Biochemist: The target is a thioredoxin family protein from Lactiplantibacillus plantarum: MRQRLSKKTPAVLLFYQLGCRDCRQIAPQVLRSEFKNYFSQTLQIVNINTQKAENRRYLTQFKVTQTPTLIRYDHGQVTRYQGTNLTKIKHLLTEN

The starting antibody Fv, numbered sequentially along its heavy chain (HC) and light chain (LC), is: VH: QITLKESGPTLVKPTQTLTLTCTVSGFSLTSNNVHWIRQPPGKALEWLGVIFYDDKKLYNAAFMSRLTITKDNSKNQVVLTMNNMDPVDTATYYCARQLDGDIALAYWGQGTLVTVSS VL: DIQMTQSPSSLSASVGDRVTITCKASQDIDDNLAWYQQKPGKAPKLLIYDASKRATGVPDRFSGSGYGTDFTFTISSLQPEDIATYFCQQYDLPPFTFGQGTKLEIK

Structure prediction before any mutation:
């Protein structure tokens, strides 16, 4: 988390929880993007389980109230999306 | 200047094991992936597999029972081992590196023709 | 495995002609497609990546387009040095499969 927040490389924080139907619905697209990004060594995706106590401060810091929530840091710009639209999610998880 | 060069035997007998070495220059194997591809004479290219910067491997399922890819980061070498060679395995073998920030293969070795024949 | 169906398999054209080659993927691959040029006895050379982006040093006459399953590679004005075999490759899902190629000749 520390390196991604202070680094110039784009990063996405993906807030999720176990048992979340909407999180399960987007999981295949997230995995496809994670695999591609691993191959290309590009955009970093940080998965944040909102059910873990050590992550509670990030919910407050980033004002996350629903899962899944994606927050993209890209060269000083911050974009957020709450929802299950796969086209929007793929766009946020793709470096261009 | 980024270069890759394949080396190894050019003639192998059926059932023998092929070992090819890809020697790289101008980039680090600790931060780059290297792919192996082959091309049977007059036929399409076939992707064989990749070794990742972190030593993970991914093989084409059609070959994975007899294919091994390893590397030595300090020697700038990636090694392809293919067991139980057959005449249908006659091909030019290439190693290749991805374009920065993408999966497309921007840098290719010259290739080495391996003939499998009695 | 994702099959890449390339057409035509061979093509003759005159210098200055516009040349079009197509690839069709057996499933949606987004824009994860490259085009390569291969001359006899040489390794493939990357021309186009991500369906439409030219690699460094590739002349403007080469272009690509497409998204999903249908992709097109175009040479806007054929030159004598463009005699080669052209291949598409998908890199959406391993194994990263290639088309069978299009052999381009000059009349």
């Amino acid at each position: 988390m520390r390196q991604r927040l202070s680094k110039k490389t784009p990063a996405v924080l993906l807030f999720y929880q176990l048992g979340c139907r909407d999180c399960r619905q987007i999981a295949p697209q997230v995995l496809r993007s994670e695999f591609k990004n691993y191959f290309s060594q590009t955009l970093q995706i940080v998965n944040i389980n909102t059910q873990k106590a050590e992550n509670r401060r990030y919910l407050t810091q980033f004002k996350v109230t629903q899962t899944p929530t994606l927050i993209r840091y890209d060269h000083g710009q911050v974009t957020r999306y709450q929802g299950t639209n796969l086209t929007k999610i793929k766009h946020l998880l793709t470096e261009n | 200047q980024i270069t890759l060069k394949e080396s190894g035997p050019t003639l192998v007998k059926p059932t023998q094991t092929l070992t090819l070495t890809c020697t790289v220059s101008g980039f680090s194997l600790t931060s780059n992936n290297v792919h192996w591809i082959r091309q049977p004479p007059g036929k399409a290219l076939e992707w064989l597999g990749v070794i990742f910067y972190d030593d993970k491997k991914l093989y084409n399922a059609a070959f994975m029972s007899r294919l091994t890819i390893t590397k030595d980061n300090s020697k700038n070498q990636v090694v392809l081992t293919m067991n139980n060679m057959d005449p249908v395995d006659t091909a030019t073998y290439y190693c290749a590196r991805q374009l920065d920030g993408d999966i497309a293969l921007a840098y290719w070795g010259q290739g080495t023709l391996v003939t499998v024949s009695s | 495995d994702i099959q890449m169906t390339q057409s035509p398999s061979s093509l003759s054209a005159s210098v200055g002609d516009r040349v079009t080659i197509t690839c069709k993927a057996s499933q949606d691959i987004d824009d994860n497609l490259a085009w390569y040029q291969q001359k006899p006895g040489k390794a493939p050379k990357l021309l186009i990546y991500d369906a439409s982006k030219r690699a460094t040093g590739v002349p403007d006459r080469f272009s690509g387009s497409g998204y999903g399953t249908d992709f097109t590679f175009t040479i806007s004005s054929l030159q004598p040095e463009d005699i080669a075999t052209y291949f598409c490759q998908q890199y959406d899902l391993p194994p990263f499969t290639f088309g069978q190629g299009t052999k381009l000749e000059i009349k």

Structural biologist: All structures and binding effects here are computed predictions, not laboratory measurements.

Biochemist: What does HC G101K do in the first round?

Structural biologist: Predicted binding is stronger, and this becomes the reference. The glycine in CDR-H3 only grazes target Ser40 and Thr42. Lysine lies against Thr42 and forms a salt bridge with target Glu95, so its length and positive charge probably both help.

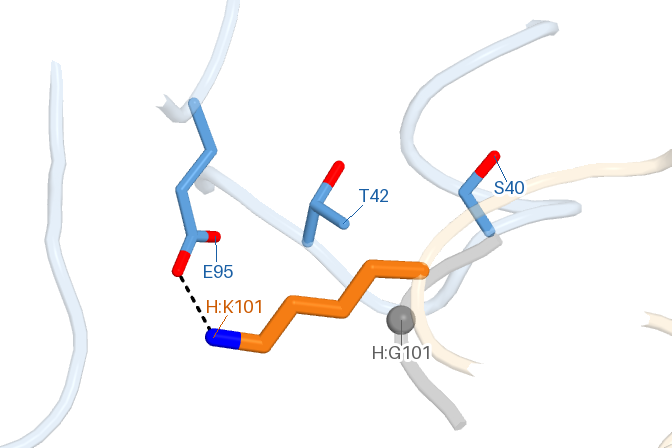
HC G101K beside target Ser40, Thr42 and Glu95, with the old residue gray, the new one orange and the target blue. In every panel, a dashed line is a polar contact in that particular model; the description keeps to bonds found in a majority of the models.

Biochemist: What about HC F52V with HC D102S?

Structural biologist: The pair ranks better and is carried forward. In CDR-H2, valine rests against target Tyr38 and Phe39 as phenylalanine does, while CDR-H3 position 102 still just brushes target Ser40. Elsewhere, HC Ile103 shifts from target Lys36 to Ser40, and LC Asp31 gains a salt bridge to Lys36. HC His35 loses contact with Phe39, and LC Asp28 its bridge to target Arg32. Neither swap can take the credit alone.

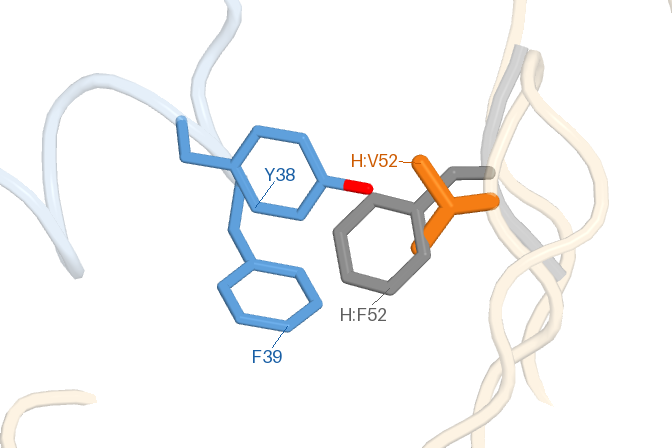
HC F52V next to target Tyr38 and Phe39.

Biochemist: And LC L93G together with LC P94S?

Structural biologist: They are predicted to improve binding, and both join the reference. In CDR-L3, Leu93 has no steady target contact, whereas Pro94 sits against target Phe35. Glycine and serine each only skim that ring, so the contacts don't explain the gain. A more flexible loop may settle more comfortably.

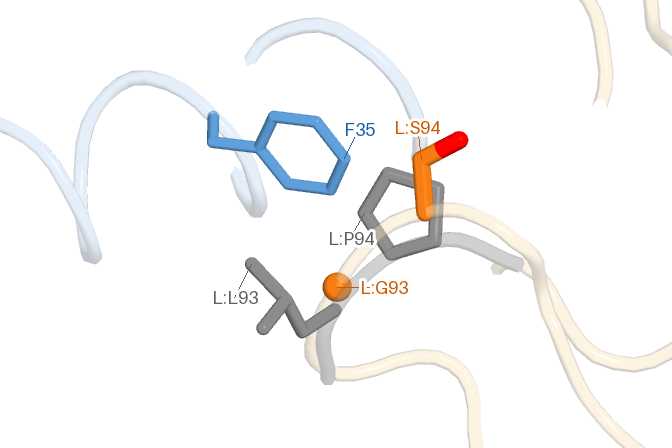
LC L93G and P94S near target Phe35.

Biochemist: How do HC V50Y and HC D54L fare?

Structural biologist: They rank far worse, so the reference stands. In its CDR-H2, Val50 contacts target Phe39, and Asp54 lies against and hydrogen-bonds to target Tyr38. The variant cannot be placed reliably on the target. Tyrosine might crowd Phe39, and leucine's side chain cannot hydrogen-bond, but either cause is conjecture.

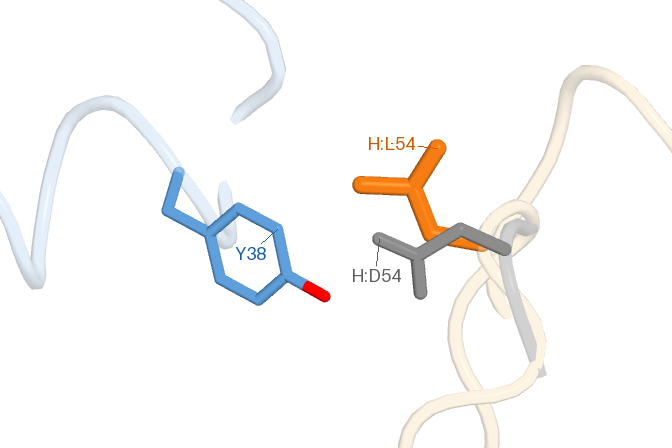
HC D54L laid onto the reference pose, with target Tyr38.

Biochemist: What happens with HC S102Y alone?

Structural biologist: Predicted binding is much weaker, and serine stays. Either residue makes only glancing contact with target Ser40. Nearby, HC Ile103 moves from Ser40 back to target Lys36, which also gains a salt bridge with LC Asp50. Tyrosine may disturb CDR-H3, though these shifts hardly account for so large a loss.

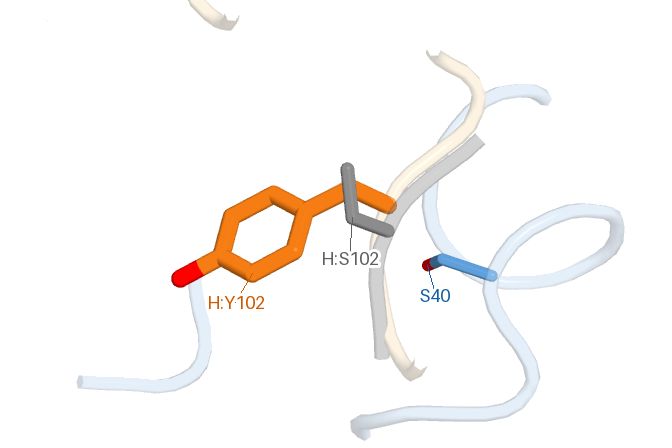
HC S102Y alongside target Ser40.

Biochemist: Suppose HC N33F is paired with LC N32Q?

Structural biologist: By the model, that design is far less likely to bind, and it is dropped. HC Asn33, in CDR-H1, hydrogen-bonds to the backbone of target Phe39. LC Asn32, in CDR-L1, touches and hydrogen-bonds to target Lys36. The variant's pose is too uncertain to read, although a phenylalanine side chain could not keep the bond to Phe39.

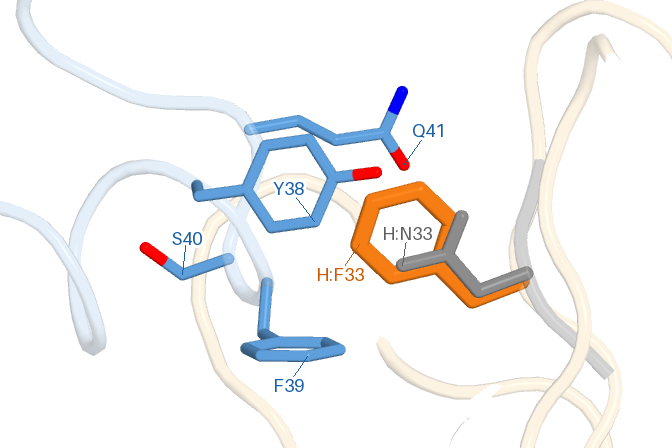
HC N33F overlaid on the reference pose, with target Tyr38, Phe39, Ser40 and Gln41.

Biochemist: What comes of LC I29A plus LC D30M?

Structural biologist: They are predicted to impair binding and are not kept. Position 29 of CDR-L1 grazes target Arg32 either way. LC Asp30 forms salt bridges with target Arg32 and Lys90, while methionine merely rests on Arg32. Losing that charge pairing is a plausible cause, but alanine could also give the loop less support.

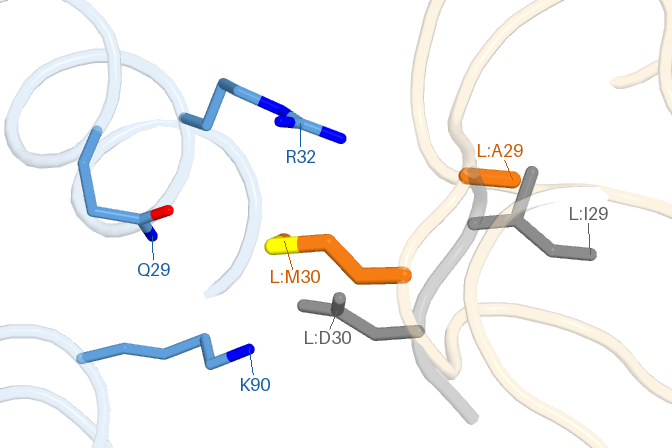
LC I29A and D30M with target Gln29, Arg32 and Lys90.

Biochemist: How does the round with LC G93L and LC F96R go?

Structural biologist: It ranks far worse, leaving the reference unchanged. LC Gly93 skims target Phe35 and LC Phe96 packs against it, but the variant has no dependable pose. Leucine already occupies position 93 in the starting design, so I suspect the arginine, a charge beside an aromatic patch, though this round doesn't isolate it.

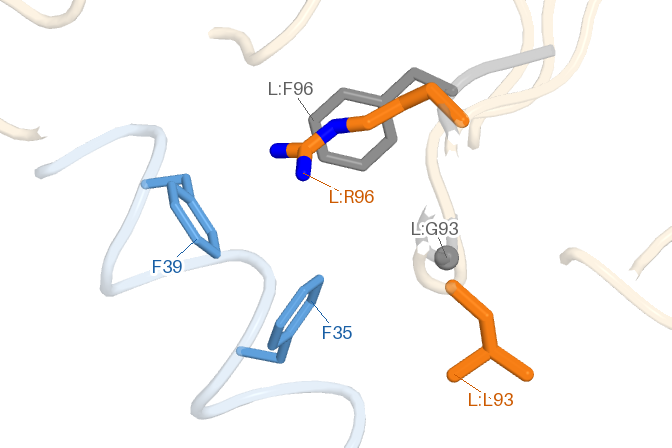
LC G93L and F96R near target Phe35 and Phe39.

Biochemist: And the single swap HC V52I?

Structural biologist: Predicted binding is weaker, so valine remains. Both side chains meet target Tyr38 and Phe39, and the contacts offer no clear reason. Since valine also features in the earlier gain over phenylalanine, space here may be tight.

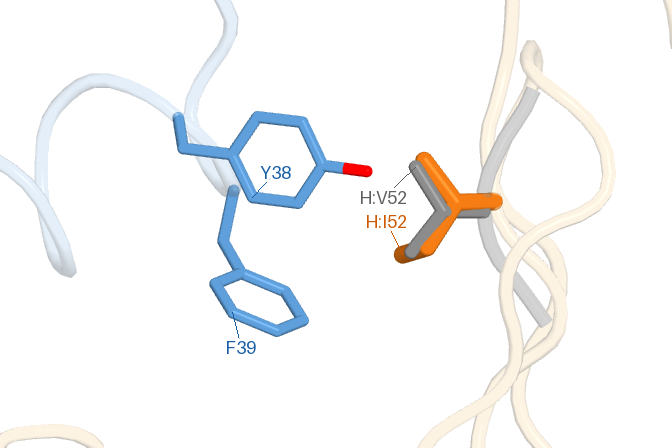
HC V52I beside target Tyr38 and Phe39.

Biochemist: What do LC D28Q and LC I29Y do together?

Structural biologist: They rank about the same, and the reference holds. LC Asp28 has a backbone hydrogen bond and, in this reference, a salt bridge to target Arg32; glutamine keeps neither. Tyrosine makes fuller contact with Arg32 than isoleucine and adds a backbone hydrogen bond with target Lys90. LC Asp30 switches its bridge from Arg32 to target Lys36, and LC Asp92 loses its bridge to Arg32. Gains and losses may cancel.

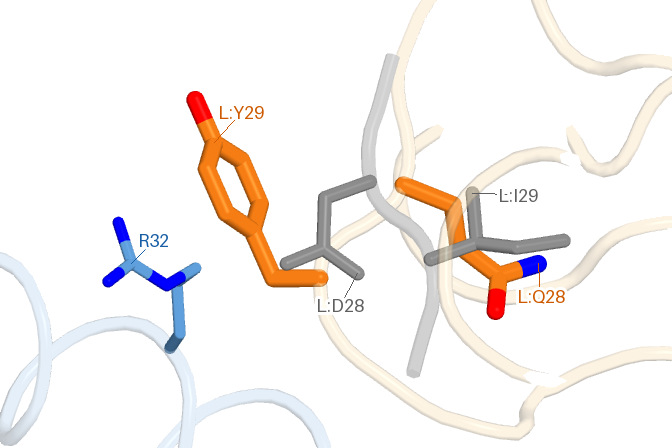
LC D28Q and I29Y around target Arg32.

Biochemist: What is the effect of LC F96Y?

Structural biologist: The model makes it less likely to bind, so phenylalanine is retained. Its packing against target Phe35 gives way to faint contact with Phe35 and Phe39. The added hydroxyl may suit this nonpolar spot poorly, which would also fit the arginine result.

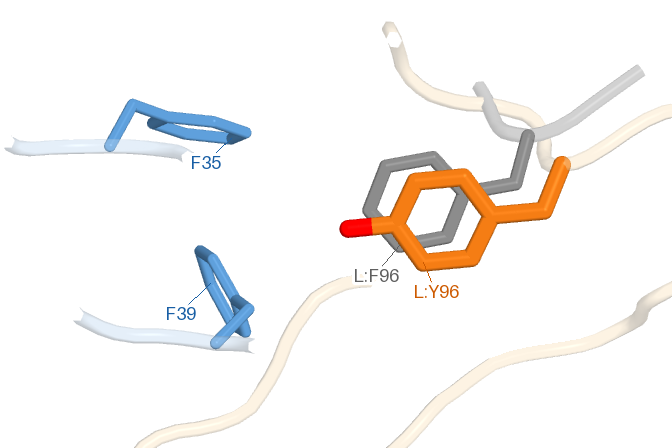
LC F96Y with target Phe35 and Phe39.

Biochemist: Where does HC Q98W with LC G93F land?

Structural biologist: Predicted binding is far weaker, and both are set aside. HC Gln98, in CDR-H3, hydrogen-bonds to the backbone of target Phe39, and LC Gly93 lightly touches target Phe35. No trustworthy pose emerges for the variant. Two large rings might crowd the interface, or the glutamine's bond may be missed.

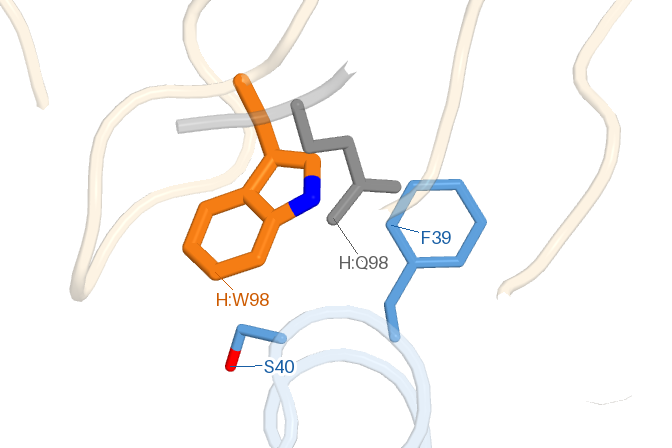
HC Q98W next to target Phe39 and Ser40.

Biochemist: How about LC D28G?

Structural biologist: Predicted binding is essentially unchanged, and the reference keeps aspartate. Glycine gives up the salt bridge and backbone hydrogen bond to target Arg32, leaving a marginal contact. LC Asp30 and Asp92 also pair with that arginine in the reference, perhaps making this acid dispensable.

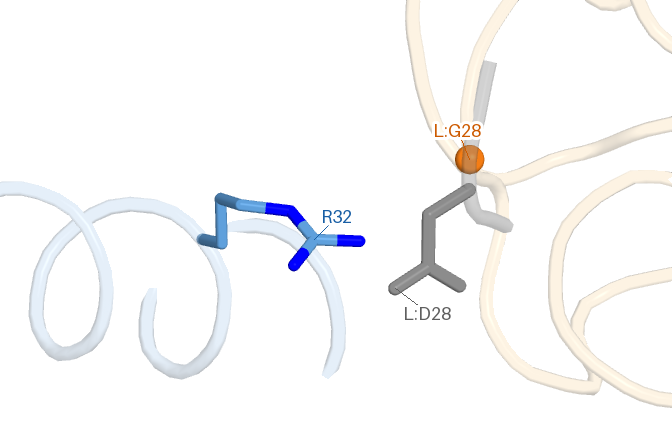
LC D28G beside target Arg32.

Biochemist: And HC S102H?

Structural biologist: It ranks about level and is not adopted. Histidine, like serine, only brushes target Ser40. A ring is therefore tolerated here, and tyrosine's penalty may reflect its greater length or particular shape.

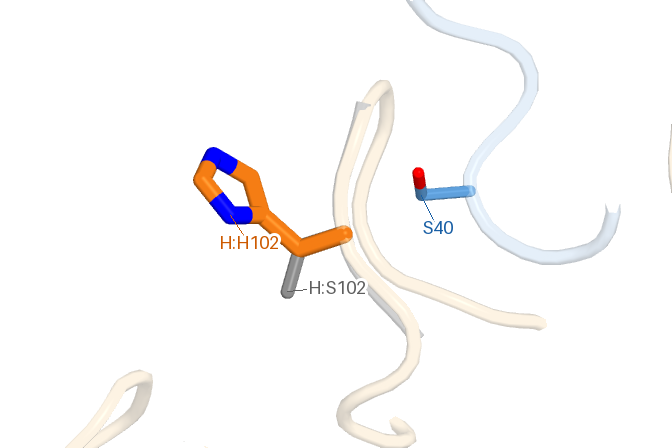
HC S102H near target Ser40.

Biochemist: What follows from HC Y53S with LC N32Q?

Structural biologist: By the model, it is about as likely to bind, so the reference stays. In CDR-H2, serine retains little of tyrosine's contact with target Gln41. LC Gln32 still lies against target Lys36 but lacks the hydrogen bond, and LC Asp31 loses its bridge to that lysine. This tolerance suggests, without proving it, that HC N33F is the costlier swap in the earlier pairing.

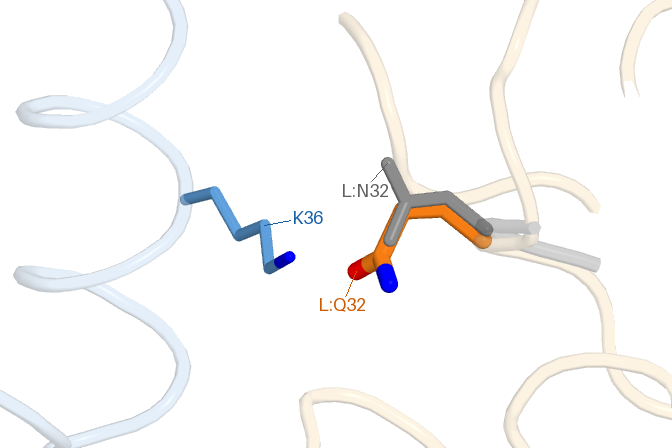
LC N32Q alongside target Lys36.

Biochemist: How do HC Q98M and LC D92W compare with the reference?

Structural biologist: They are predicted to impair binding greatly, and neither is kept. Methionine touches target Phe39 without glutamine's hydrogen bond to its backbone. In CDR-L3, tryptophan trades the salt bridge to target Arg32 for packing and a backbone hydrogen bond. Other contacts appear, including HC Tyr53 with the backbone of target Tyr38, while HC Leu58 leaves target Phe35 and HC Ile103 leaves target Ser40. The new contacts seem poor substitutes, but the swaps' effects cannot be separated.

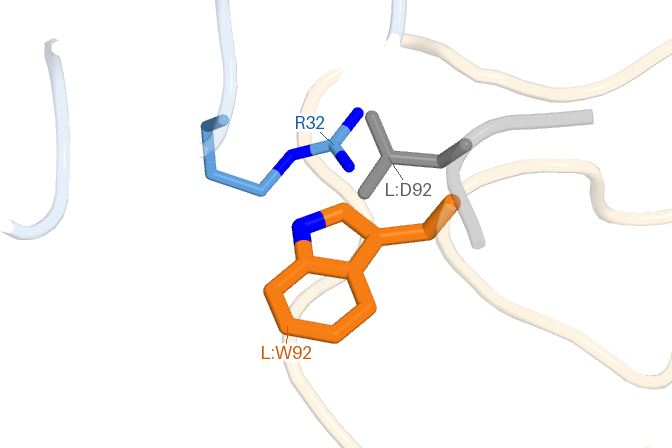
LC D92W with target Arg32.

Biochemist: What about HC S31D combined with LC D28Q?

Structural biologist: The ranking is much the same, and neither is carried forward. CDR-H1 position 31 keeps its backbone hydrogen bond with target Gln41, which need not depend on the side chain. LC Gln28 hydrogen-bonds to target Arg32 in place of aspartate's salt bridge and backbone bond, again suggesting that this charge is optional.

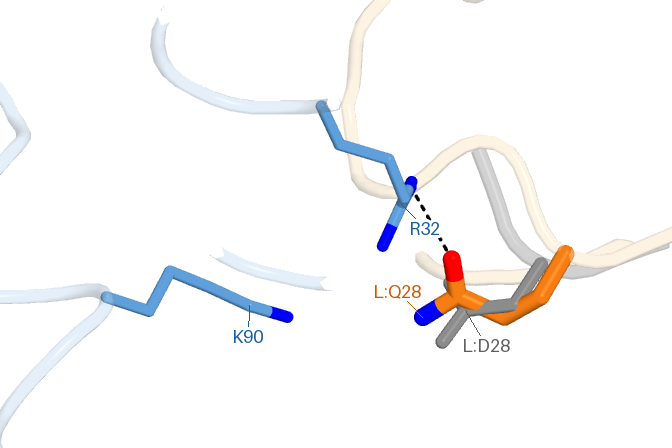
LC D28Q near target Arg32 and Lys90.

Biochemist: Which design is best overall?

Structural biologist: The one carrying HC F52V, G101K and D102S with LC L93G and P94S. It ranks far better than the start and has a confidently predicted interface: VH: QITLKESGPTLVKPTQTLTLTCTVSGFSLTSNNVHWIRQPPGKALEWLGVIVYDDKKLYNAAFMSRLTITKDNSKNQVVLTMNNMDPVDTATYYCARQLDKSIALAYWGQGTLVTVSS VL: DIQMTQSPSSLSASVGDRVTITCKASQDIDDNLAWYQQKPGKAPKLLIYDASKRATGVPDRFSGSGYGTDFTFTISSLQPEDIATYFCQQYDGSPFTFGQGTKLEIK

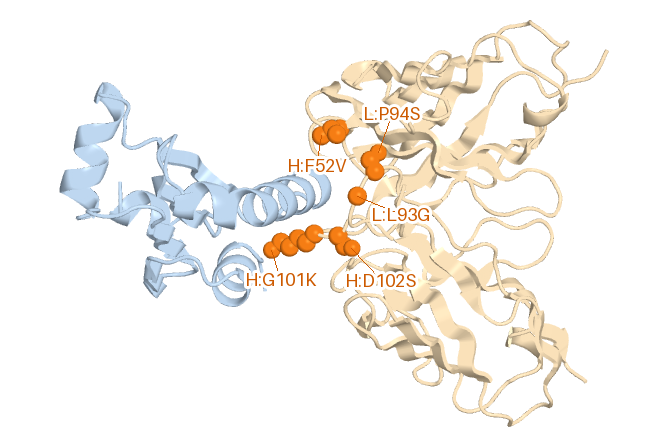
The whole final complex, with the target pale blue, the binder pale orange and side chains that differ from the start as orange spheres.

Biochemist: So what does this target want from a binder?

Structural biologist: The predictions favor well-fitted nonpolar side chains against the target's helical Phe35, Tyr38 and Phe39, supplied by HC Val50, Val52, Leu58 and Ile103 and LC Phe96. They also favor keeping polar partners there: HC Asn33 and Gln98 for the Phe39 backbone, and HC Asp54 for Tyr38, although that evidence comes from paired swaps.

Around this patch, they favor complementary charge. Lysine at HC 101, facing target Glu95, is the only gain traced to a single swap, and acids at LC 30 and 92 seem worth keeping for target Arg32, with the former also reaching Lys90. LC 28 tolerates change, as HC 31 and 53 appear to.

The predictions argue against isoleucine at HC 52 and tyrosine at HC 102 or LC 96. Less directly, they discourage arginine or extra bulk beside the aromatic patch, and trading its hydrogen-bonding partners or those two acids for hydrophobic side chains.